# A helical minibinder against a Nocardioides PASTA domain

The target comes from a PASTA domain-containing protein of Nocardioides and may represent a single domain of it.

Target sequence: MSKGPELVEVPGVRAQGVDAARAQLESLGFVVQVENISDYLGLGYVFRTDPGAGELVPKGSTITLFLV

The binder is a 77-residue minibinder that faces the target with two helices.

Starting design: SREEIRRLSALIVYYIRRYANVIDRKEEVLRERRRRGGEDDEEDRRILRALERRLRALRRIIYALQRLLDEAEAREQ

Folding the sequences together gives this model.
Amino acid sequence: MSKGPELVEVPGVRAQGVDAARAQLESLGFVVQVENISDYLGLGYVFRTDPGAGELVPKGSTITLFLV
Amino acid sequence: SREEIRRLSALIVYYIRRYANVIDRKEEVLRERRRRGGEDDEEDRRILRALERRLRALRRIIYALQRLLDEAEAREQ
Repeated sequence: MSKGPELVEVPGVRAQGVDAARAQLESLGFVVQVENISDYLGLGYVFRTDPGAGELVPKGSTITLFLV
Repeated sequence: SREEIRRLSALIVYYIRRYANVIDRKEEVLRERRRRGGEDDEEDRRILRALERRLRALRRIIYALQRLLDEAEAREQ
């Protein structure tokens, strides 16, 4: 069996500001996208990621941040 | 003071986490309603109204804390 791609665990970034969360995720090799939701506060704190914290995904995967 | 800034920041993080948890619960209720064919019943409406009240209360707290933090940071500049 060949090795699959390098897998990286998605860190928990809940309640961090968007800039700090992006920096942390990019330092791990992820691509970051940001989306708004209906319960938006306008303050820019992360409430969820997709894929979620603790998931193992290939390096370079896109992580979507949902902000409040 | 710097101690005040740290305390306010920690409180904001705490309340943002609670806000996020309530959003998760609200989305779970909506997902389960969709799985049942989308029919709206009185219990679902009651639960959703309670969750929405909680979100509004948490929003007020978070905004008040953010204002206090902004003021504390301005005093340190």

The site on the target combines strand residues Tyr45, Val46, Phe47 and Val68 with loop residues Arg14, Ala15, Ile37, Asp39, Tyr40, Leu41 and Leu43. Binder helix 1 initially runs across the strands and adjoining loops, while helix 2 meets target Leu41, Leu43 and Tyr45.

All structures and outcomes here are computed by structure prediction, and none is measured in an assay. Each mutant is built on and compared with the template, the best design up to that point. Changes always refer to binder residues.

## Helix 1 and the strand surface

The mutant carrying I12L/A20L is predicted to outperform the template, here the starting design. In helix 1, Ala20 reaches only target Phe47, whereas Leu20 also meets Arg14, Ala15 and Val68. Leu12 keeps less contact with target Tyr45 than isoleucine had. Better filling of the largely nonpolar surface under position 20 is a plausible cause, although neither change is tested alone. Both are carried forward in the new template.

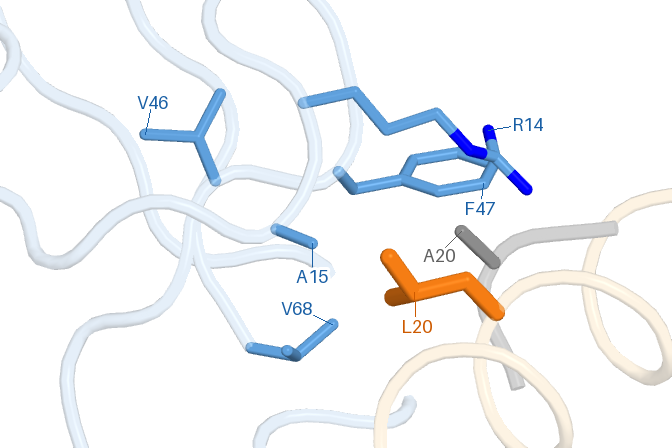
A20L beside target Arg14, Ala15, Phe47 and Val68, with the old side chain gray, the new one orange and target residues blue. Throughout, dashed lines are the polar contacts of just the one model drawn; the text follows the consensus of the predictions, so the two can differ.

## The flanks of both helices

Carrying E27F/I62L, the binder is expected to attach far less firmly, and it cannot be placed reliably on the target. Glu27 in helix 1 lies against target Phe47 and forms a salt bridge with Arg48, which phenylalanine cannot do. Ile62 in helix 2 only grazes target Leu41 and Leu43. Either change could be responsible, and the template stays.

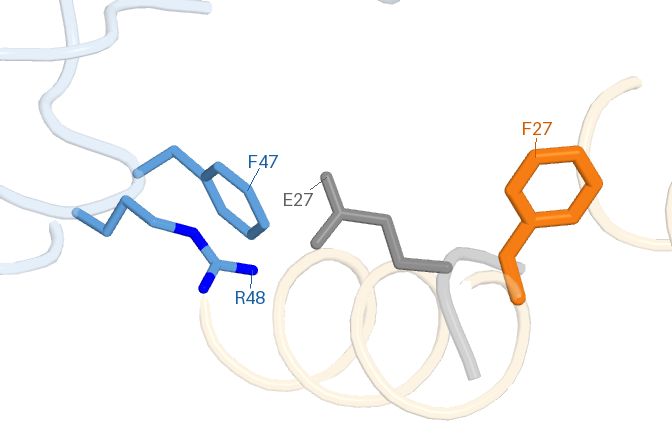
E27F near target Phe47 and Arg48, with the mutant laid onto the template's pose.

With L12V/I62V, predicted binding drops sharply. Val12 loses the light contact with target Tyr45, Val62 rests against target Leu41, and the binder shifts. Binder Ile16 leaves Tyr45, and binder Tyr19 loses its hydrogen bond to the backbone of target Asp39. New contacts, such as binder Val13 with target Leu43, apparently do not compensate. These peripheral side chains may help position the helices.

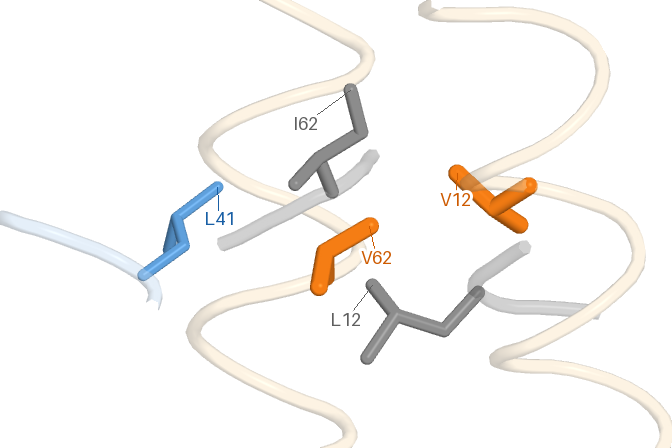
I62V/L12V with target Leu41, the old binder laid onto the new pose.

The mutant with R17I/D24K/K26Y/L55R is predicted to fall far short of the template, and its placement is uncertain. In the template, Arg17 lies against target Ala15 and Leu55 of helix 2 brushes target Asp39. Binder Asp24 pairs with target Arg14, and binder Lys26 with Asp39. The changes remove both salt bridges and put a positive charge where Arg14 had a negative partner, a likely but not isolated cause.

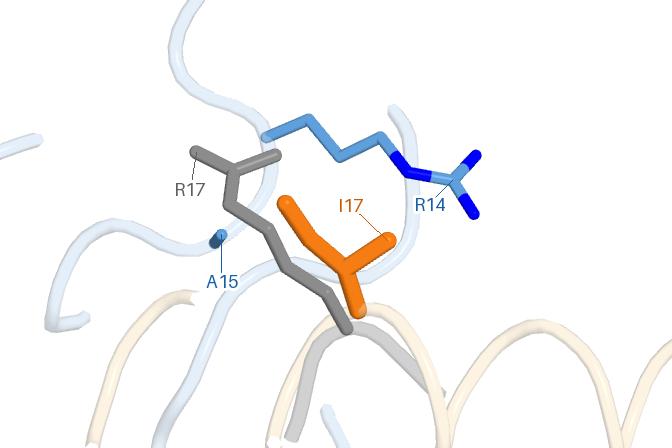
R17I beside target Arg14 and Ala15.

Carrying R17F/Q66F, the binder is expected to hold much more weakly, again without a dependable pose. Phenylalanines replace Arg17, next to target Ala15, and Gln66 of helix 2, which skims target Leu43 and Tyr45. Rigid rings may fit these edges poorly, but the modest original contacts do not explain so large a loss.

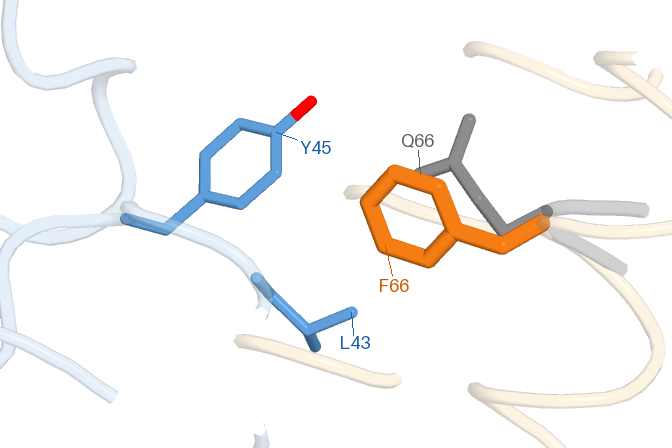
Q66F beside target Leu43 and Tyr45.

## Helix 1 and the target loop around Asp39

With I16V/Y19H, modelled binding falls steeply and no trustworthy pose emerges. Template Ile16 sits against target Tyr45. Tyr19 covers target Asp39, Leu41 and Val68 and hydrogen-bonds to the Asp39 backbone. Histidine is smaller and more polar, so it may cover this patch poorly, though the shortening of position 16 cannot be separated from it.

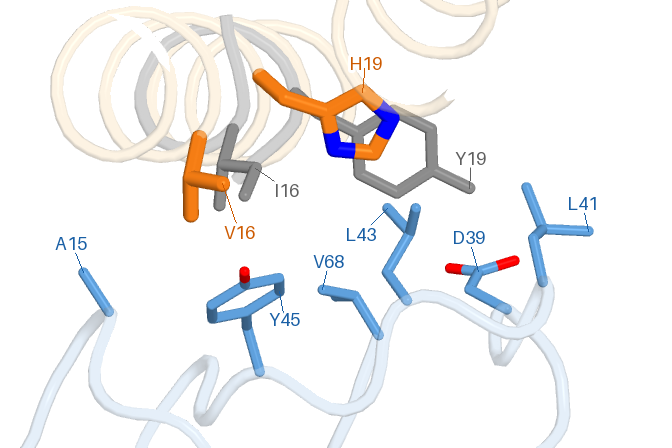
Y19H/I16V among target Ala15, Asp39, Leu41, Tyr45 and Val68.

The Y19G/E27A mutant is predicted to underperform the template by a wide margin, with no settled position on the target. Glycine removes the entire ring from target Leu41 and Val68 and tends to destabilize a helix. Alanine gives up the Glu27 salt bridge to target Arg48. Lost packing and a looser helix could both contribute.

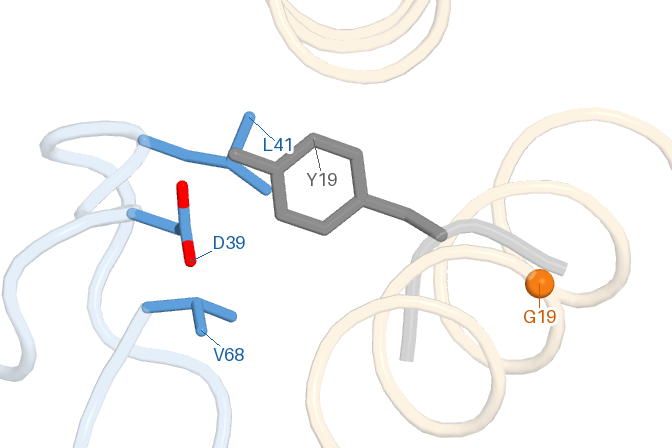
Y19G near target Asp39, Leu41 and Val68, with the mutant laid onto the template's pose.

## The rim beside target Ala15 and Leu41

Carrying R17K/R59Q, the binder is expected to attach about as firmly as the template. Lys17 keeps the contact with target Ala15, and Gln59 in helix 2 keeps the one with target Leu41. Binder Tyr19 and Ile23 pick up target Tyr40, while Tyr19 loses its backbone hydrogen bond and Ile23 leaves target Ile37 and Asp39. A long, flexible polar side chain seems adequate at both changed positions. Neither change is kept.

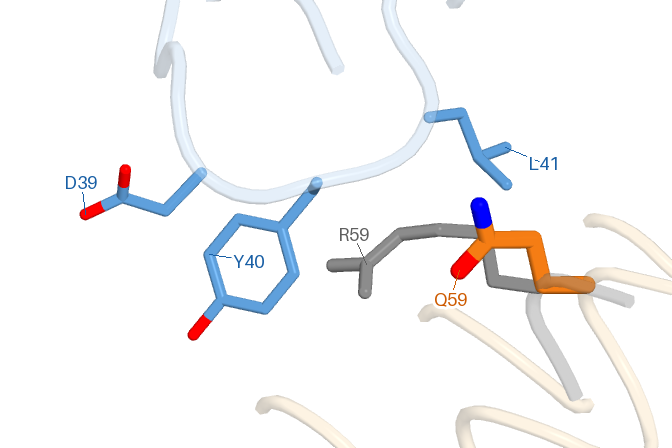
R59Q beside target Asp39, Tyr40 and Leu41.

With R17Y/D24Q/R59K/Y63W, predicted binding drops. Tyr17 still meets target Ala15, and Lys59 still meets target Leu41. Trp63 preserves tyrosine's hydrogen bond to the Leu41 backbone and adds contact with target Gly42. The clearest loss is at position 24, where neutral glutamine only grazes target Arg14 and Phe47. The missing salt bridge to Arg14 may account for the decline, although the changes are not separated.

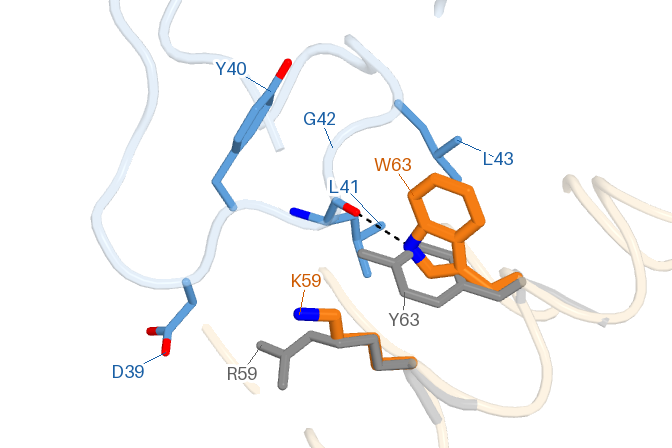
Y63W/R59K along target Asp39, Tyr40, Leu41, Gly42 and Leu43.

## The middle of helix 1

The mutant carrying L12V/Y19R is predicted to bind far less well than the template. Val12 contacts target Tyr45. Arg19 retains the hydrogen bond to the target Asp39 backbone and the contact with Leu41, but misses Val68, and binder Asn21 loses its hydrogen bond to target Arg14. A charged chain may be a poor substitute for a ring here. However, L12V also appears in an earlier large loss and may share the blame.

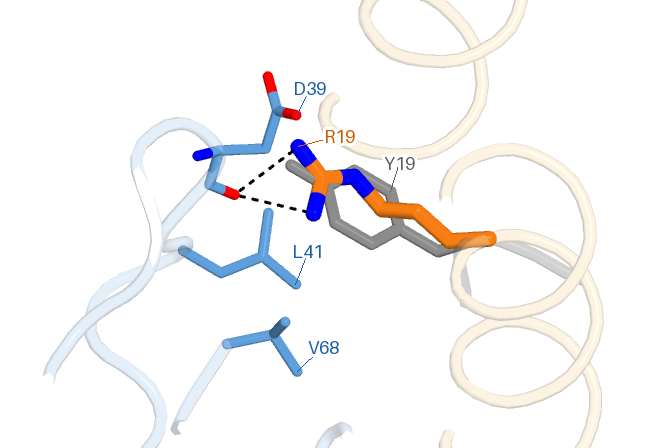
Y19R beside target Asp39, Leu41 and Val68.

Carrying Y19F/L20M, the binder is expected to attach more firmly. Phe19 stays against target Asp39 and Leu41, giving up the backbone hydrogen bond and the contact with Val68. Met20 keeps target Arg14, Ala15 and Phe47 and trades Val68 for Tyr45. The tyrosine hydroxyl is thus dispensable in this pairing, and flexible methionine may follow the strand surface better than leucine. This mutant becomes the template.

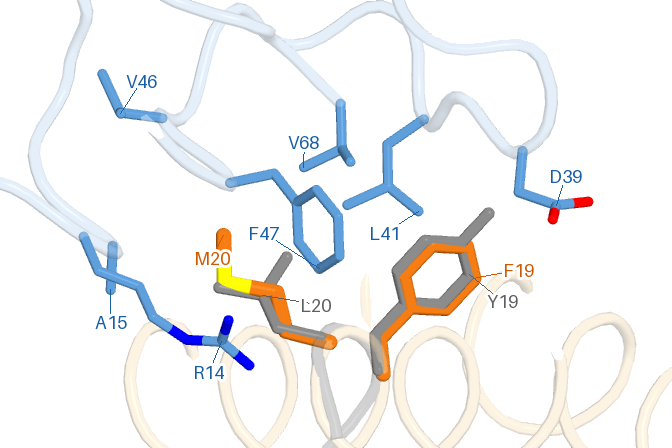
L20M/Y19F among target Arg14, Ala15, Asp39, Leu41, Phe47 and Val68.

With I16L/M20D, computed binding drops heavily and the pose becomes unreliable. Leu16 alters the shape of the side chain facing target Tyr45. Asp20 puts a short, charged group where methionine spanned target Ala15, Tyr45 and Phe47. Burying a carboxylate there is probably costly even with target Arg14 nearby.

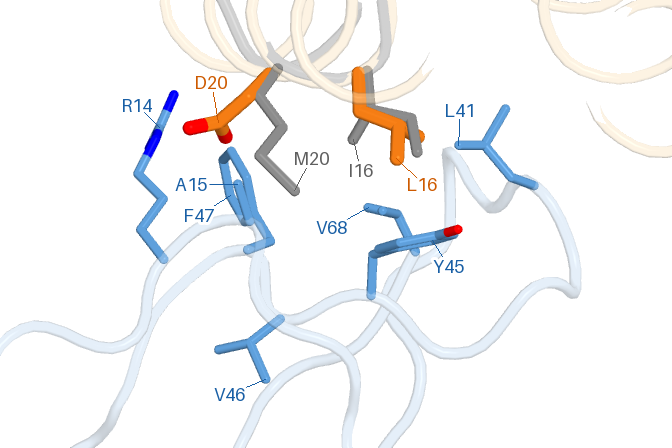
M20D/I16L near target Arg14, Ala15, Tyr45 and Phe47, with the mutant laid onto the template's pose.

The F19Y/M20V mutant is predicted to trail the template badly. Tyr19 recovers the hydrogen bond to the target Asp39 backbone and the contact with Val68. Val20 touches target Arg14, Phe47 and Val68, and its backbone hydrogen-bonds to Arg14, but it misses Ala15 and Tyr45. Because tyrosine served in earlier templates, the short, β-branched valine, which is also less suited to a helix, is the likelier cause.

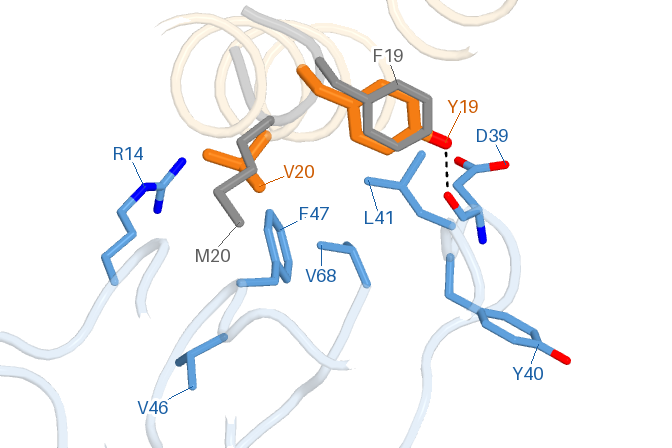
M20V/F19Y among target Arg14, Asp39, Leu41, Phe47 and Val68.

Carrying F19W/L55H, the binder is expected to attach far more weakly. Trp19 meets target Leu41 and Val68 but leaves Asp39, and His55 loses leucine's slight contact with Asp39. Other contacts go too: binder Met20 with target Tyr45, Ile23 with target Ile37, and Glu27 with target Phe47. The larger indole may unseat helix 1, though His55 could contribute.

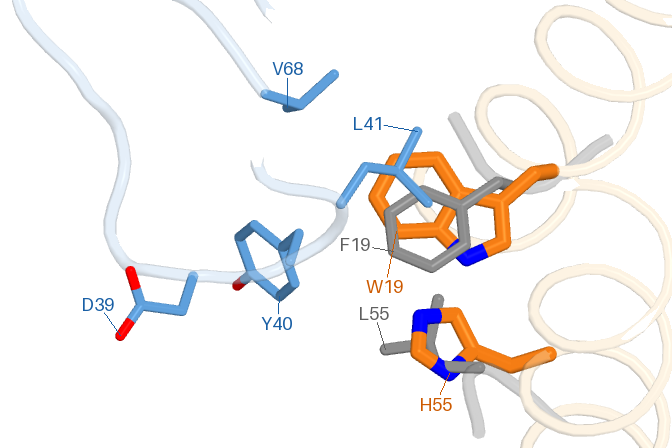
F19W/L55H near target Asp39, Tyr40, Leu41 and Val68.

With I16V/L55P, binding declines in the model. Val16 keeps the contact with target Tyr45, and binder Met20 gains target Val68, while Pro55 no longer reaches target Asp39. The interface changes little, so the cost may come from proline disrupting the backbone hydrogen bonds of helix 2.

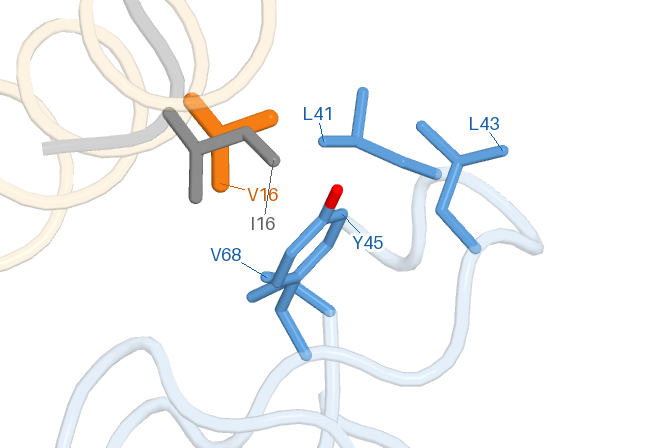
I16V beside target Leu41, Leu43, Tyr45 and Val68.

The mutant with M20L/K26Y is predicted to rank far below the template. Leu20 exchanges target Tyr45 for Val68 and gains a backbone hydrogen bond to target Arg14. Tyr26 makes no lasting contact, so the salt bridge to target Asp39 is gone, and binder Ile23 slides from target Ile37 and Asp39 to Tyr40. Leucine served at position 20 before, which casts suspicion on the loss of Lys26, although giving up methionine may add to it.

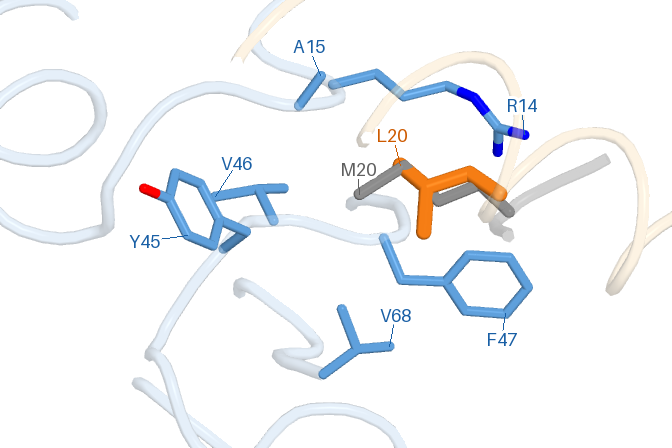
M20L among target Arg14, Ala15, Tyr45, Phe47 and Val68.

Carrying M20E/Y63W, the binder is expected to hold far less firmly, and its position on the target is unresolved. Tryptophan enlarges the helix 2 residue facing target Leu41 and Leu43, though it retained those contacts in an earlier mutant. Glutamate has roughly methionine's reach but brings a charge to target Ala15, Tyr45 and Phe47. As with aspartate, this suggests that position 20 needs to be nonpolar.

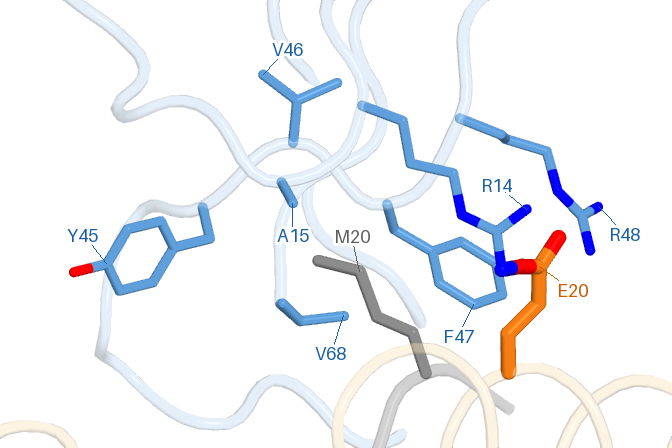
M20E among target Arg14, Ala15, Tyr45, Phe47 and Val68.

## The outer parts of helix 1

With I16V/I23V/E27D/D40A, predicted binding rises. Val16 meets target Leu41 as well as Tyr45, and Val23 retains target Ile37, Asp39 and Phe47. Asp27 only skims Phe47 and loses the salt bridge to target Arg48. Binder position 40, in a loop, stays clear of the target before and after. Binder Met20 moves from Tyr45 to target Val68, and Arg59 gains a hydrogen bond to the Asp39 backbone.

Shorter side chains may let the helices settle closer, but no single change can be credited. The result does suggest that the earlier losses involving I16V owe more to His19 and Pro55, and it shows that the Arg48 salt bridge is not required here. All four changes enter the template.

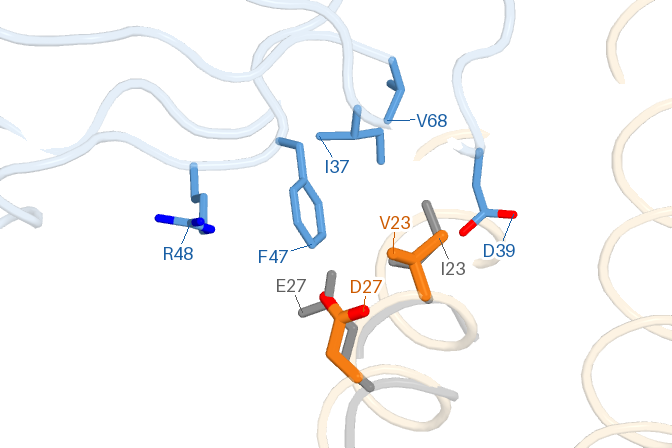
I23V/E27D beside target Ile37, Asp39, Phe47 and Arg48.

The V13D/E76A mutant is predicted to underperform the template. Val13 only brushes target Tyr45, whereas Asp13 hydrogen-bonds to it. Position 76, late in helix 2, has no lasting target contact in either form. The contacts do not explain the decline, though desolvating aspartate may cost more than the new bond returns. The template stays.

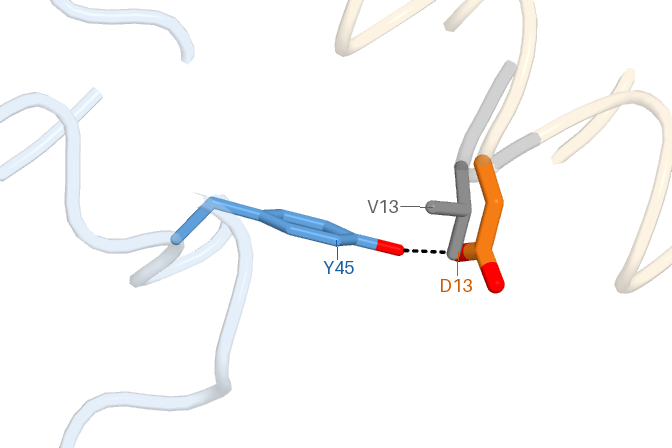
V13D beside target Tyr45.

## The resulting complex

The best design overall carries I12L/I16V/Y19F/A20M/I23V/E27D/D40A relative to the start. It is predicted to bind far better than the starting design, and its interface is modelled with confidence.

Final design: SREEIRRLSALLVYYVRRFMNVVDRKDEVLRERRRRGGEADEEDRRILRALERRLRALRRIIYALQRLLDEAEAREQ

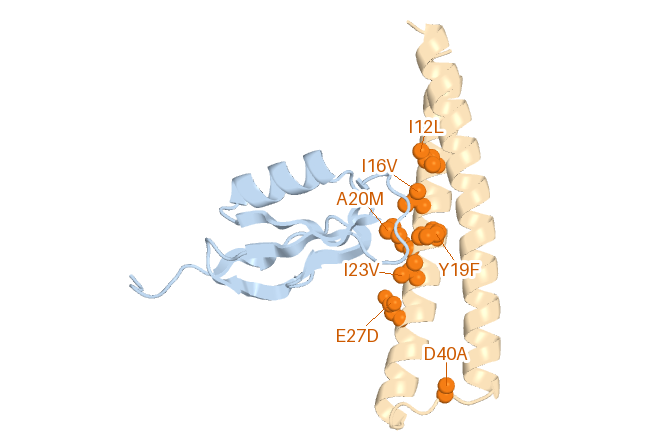
The whole final complex, with the target pale blue, the binder pale orange and side chains that differ from the start as orange spheres.

## What the target wants from a binder

The predictions favor a nonpolar stripe along helix 1. Binder position 20 does best with a long hydrophobic side chain, such as methionine, spanning target Arg14, Ala15, Phe47 and Val68. Position 19 suits phenylalanine or tyrosine against target Asp39 and Leu41. Compact aliphatic residues fit position 16, facing target Leu41 and Tyr45, and position 23, facing target Ile37, Asp39 and Phe47.

Around that stripe, the models favor complementary charges: binder Asp24 for target Arg14, supported by a hydrogen bond from Asn21, and binder Lys26 for target Asp39. Helix 2 holds the target loop through Arg59, Ile62, Tyr63 and Gln66, combining packing against target Leu41 and Leu43 with hydrogen bonds to the loop's backbone. Binder Glu52 remains near the like-charged target Asp39, an untested possible weakness.

The predictions argue against acidic residues or valine at binder position 20, glycine, histidine, arginine or tryptophan at 19, valine at 12, proline within helix 2, and loss of the charges at 24 or 26. Each of these warnings is an inference from changes made in combination.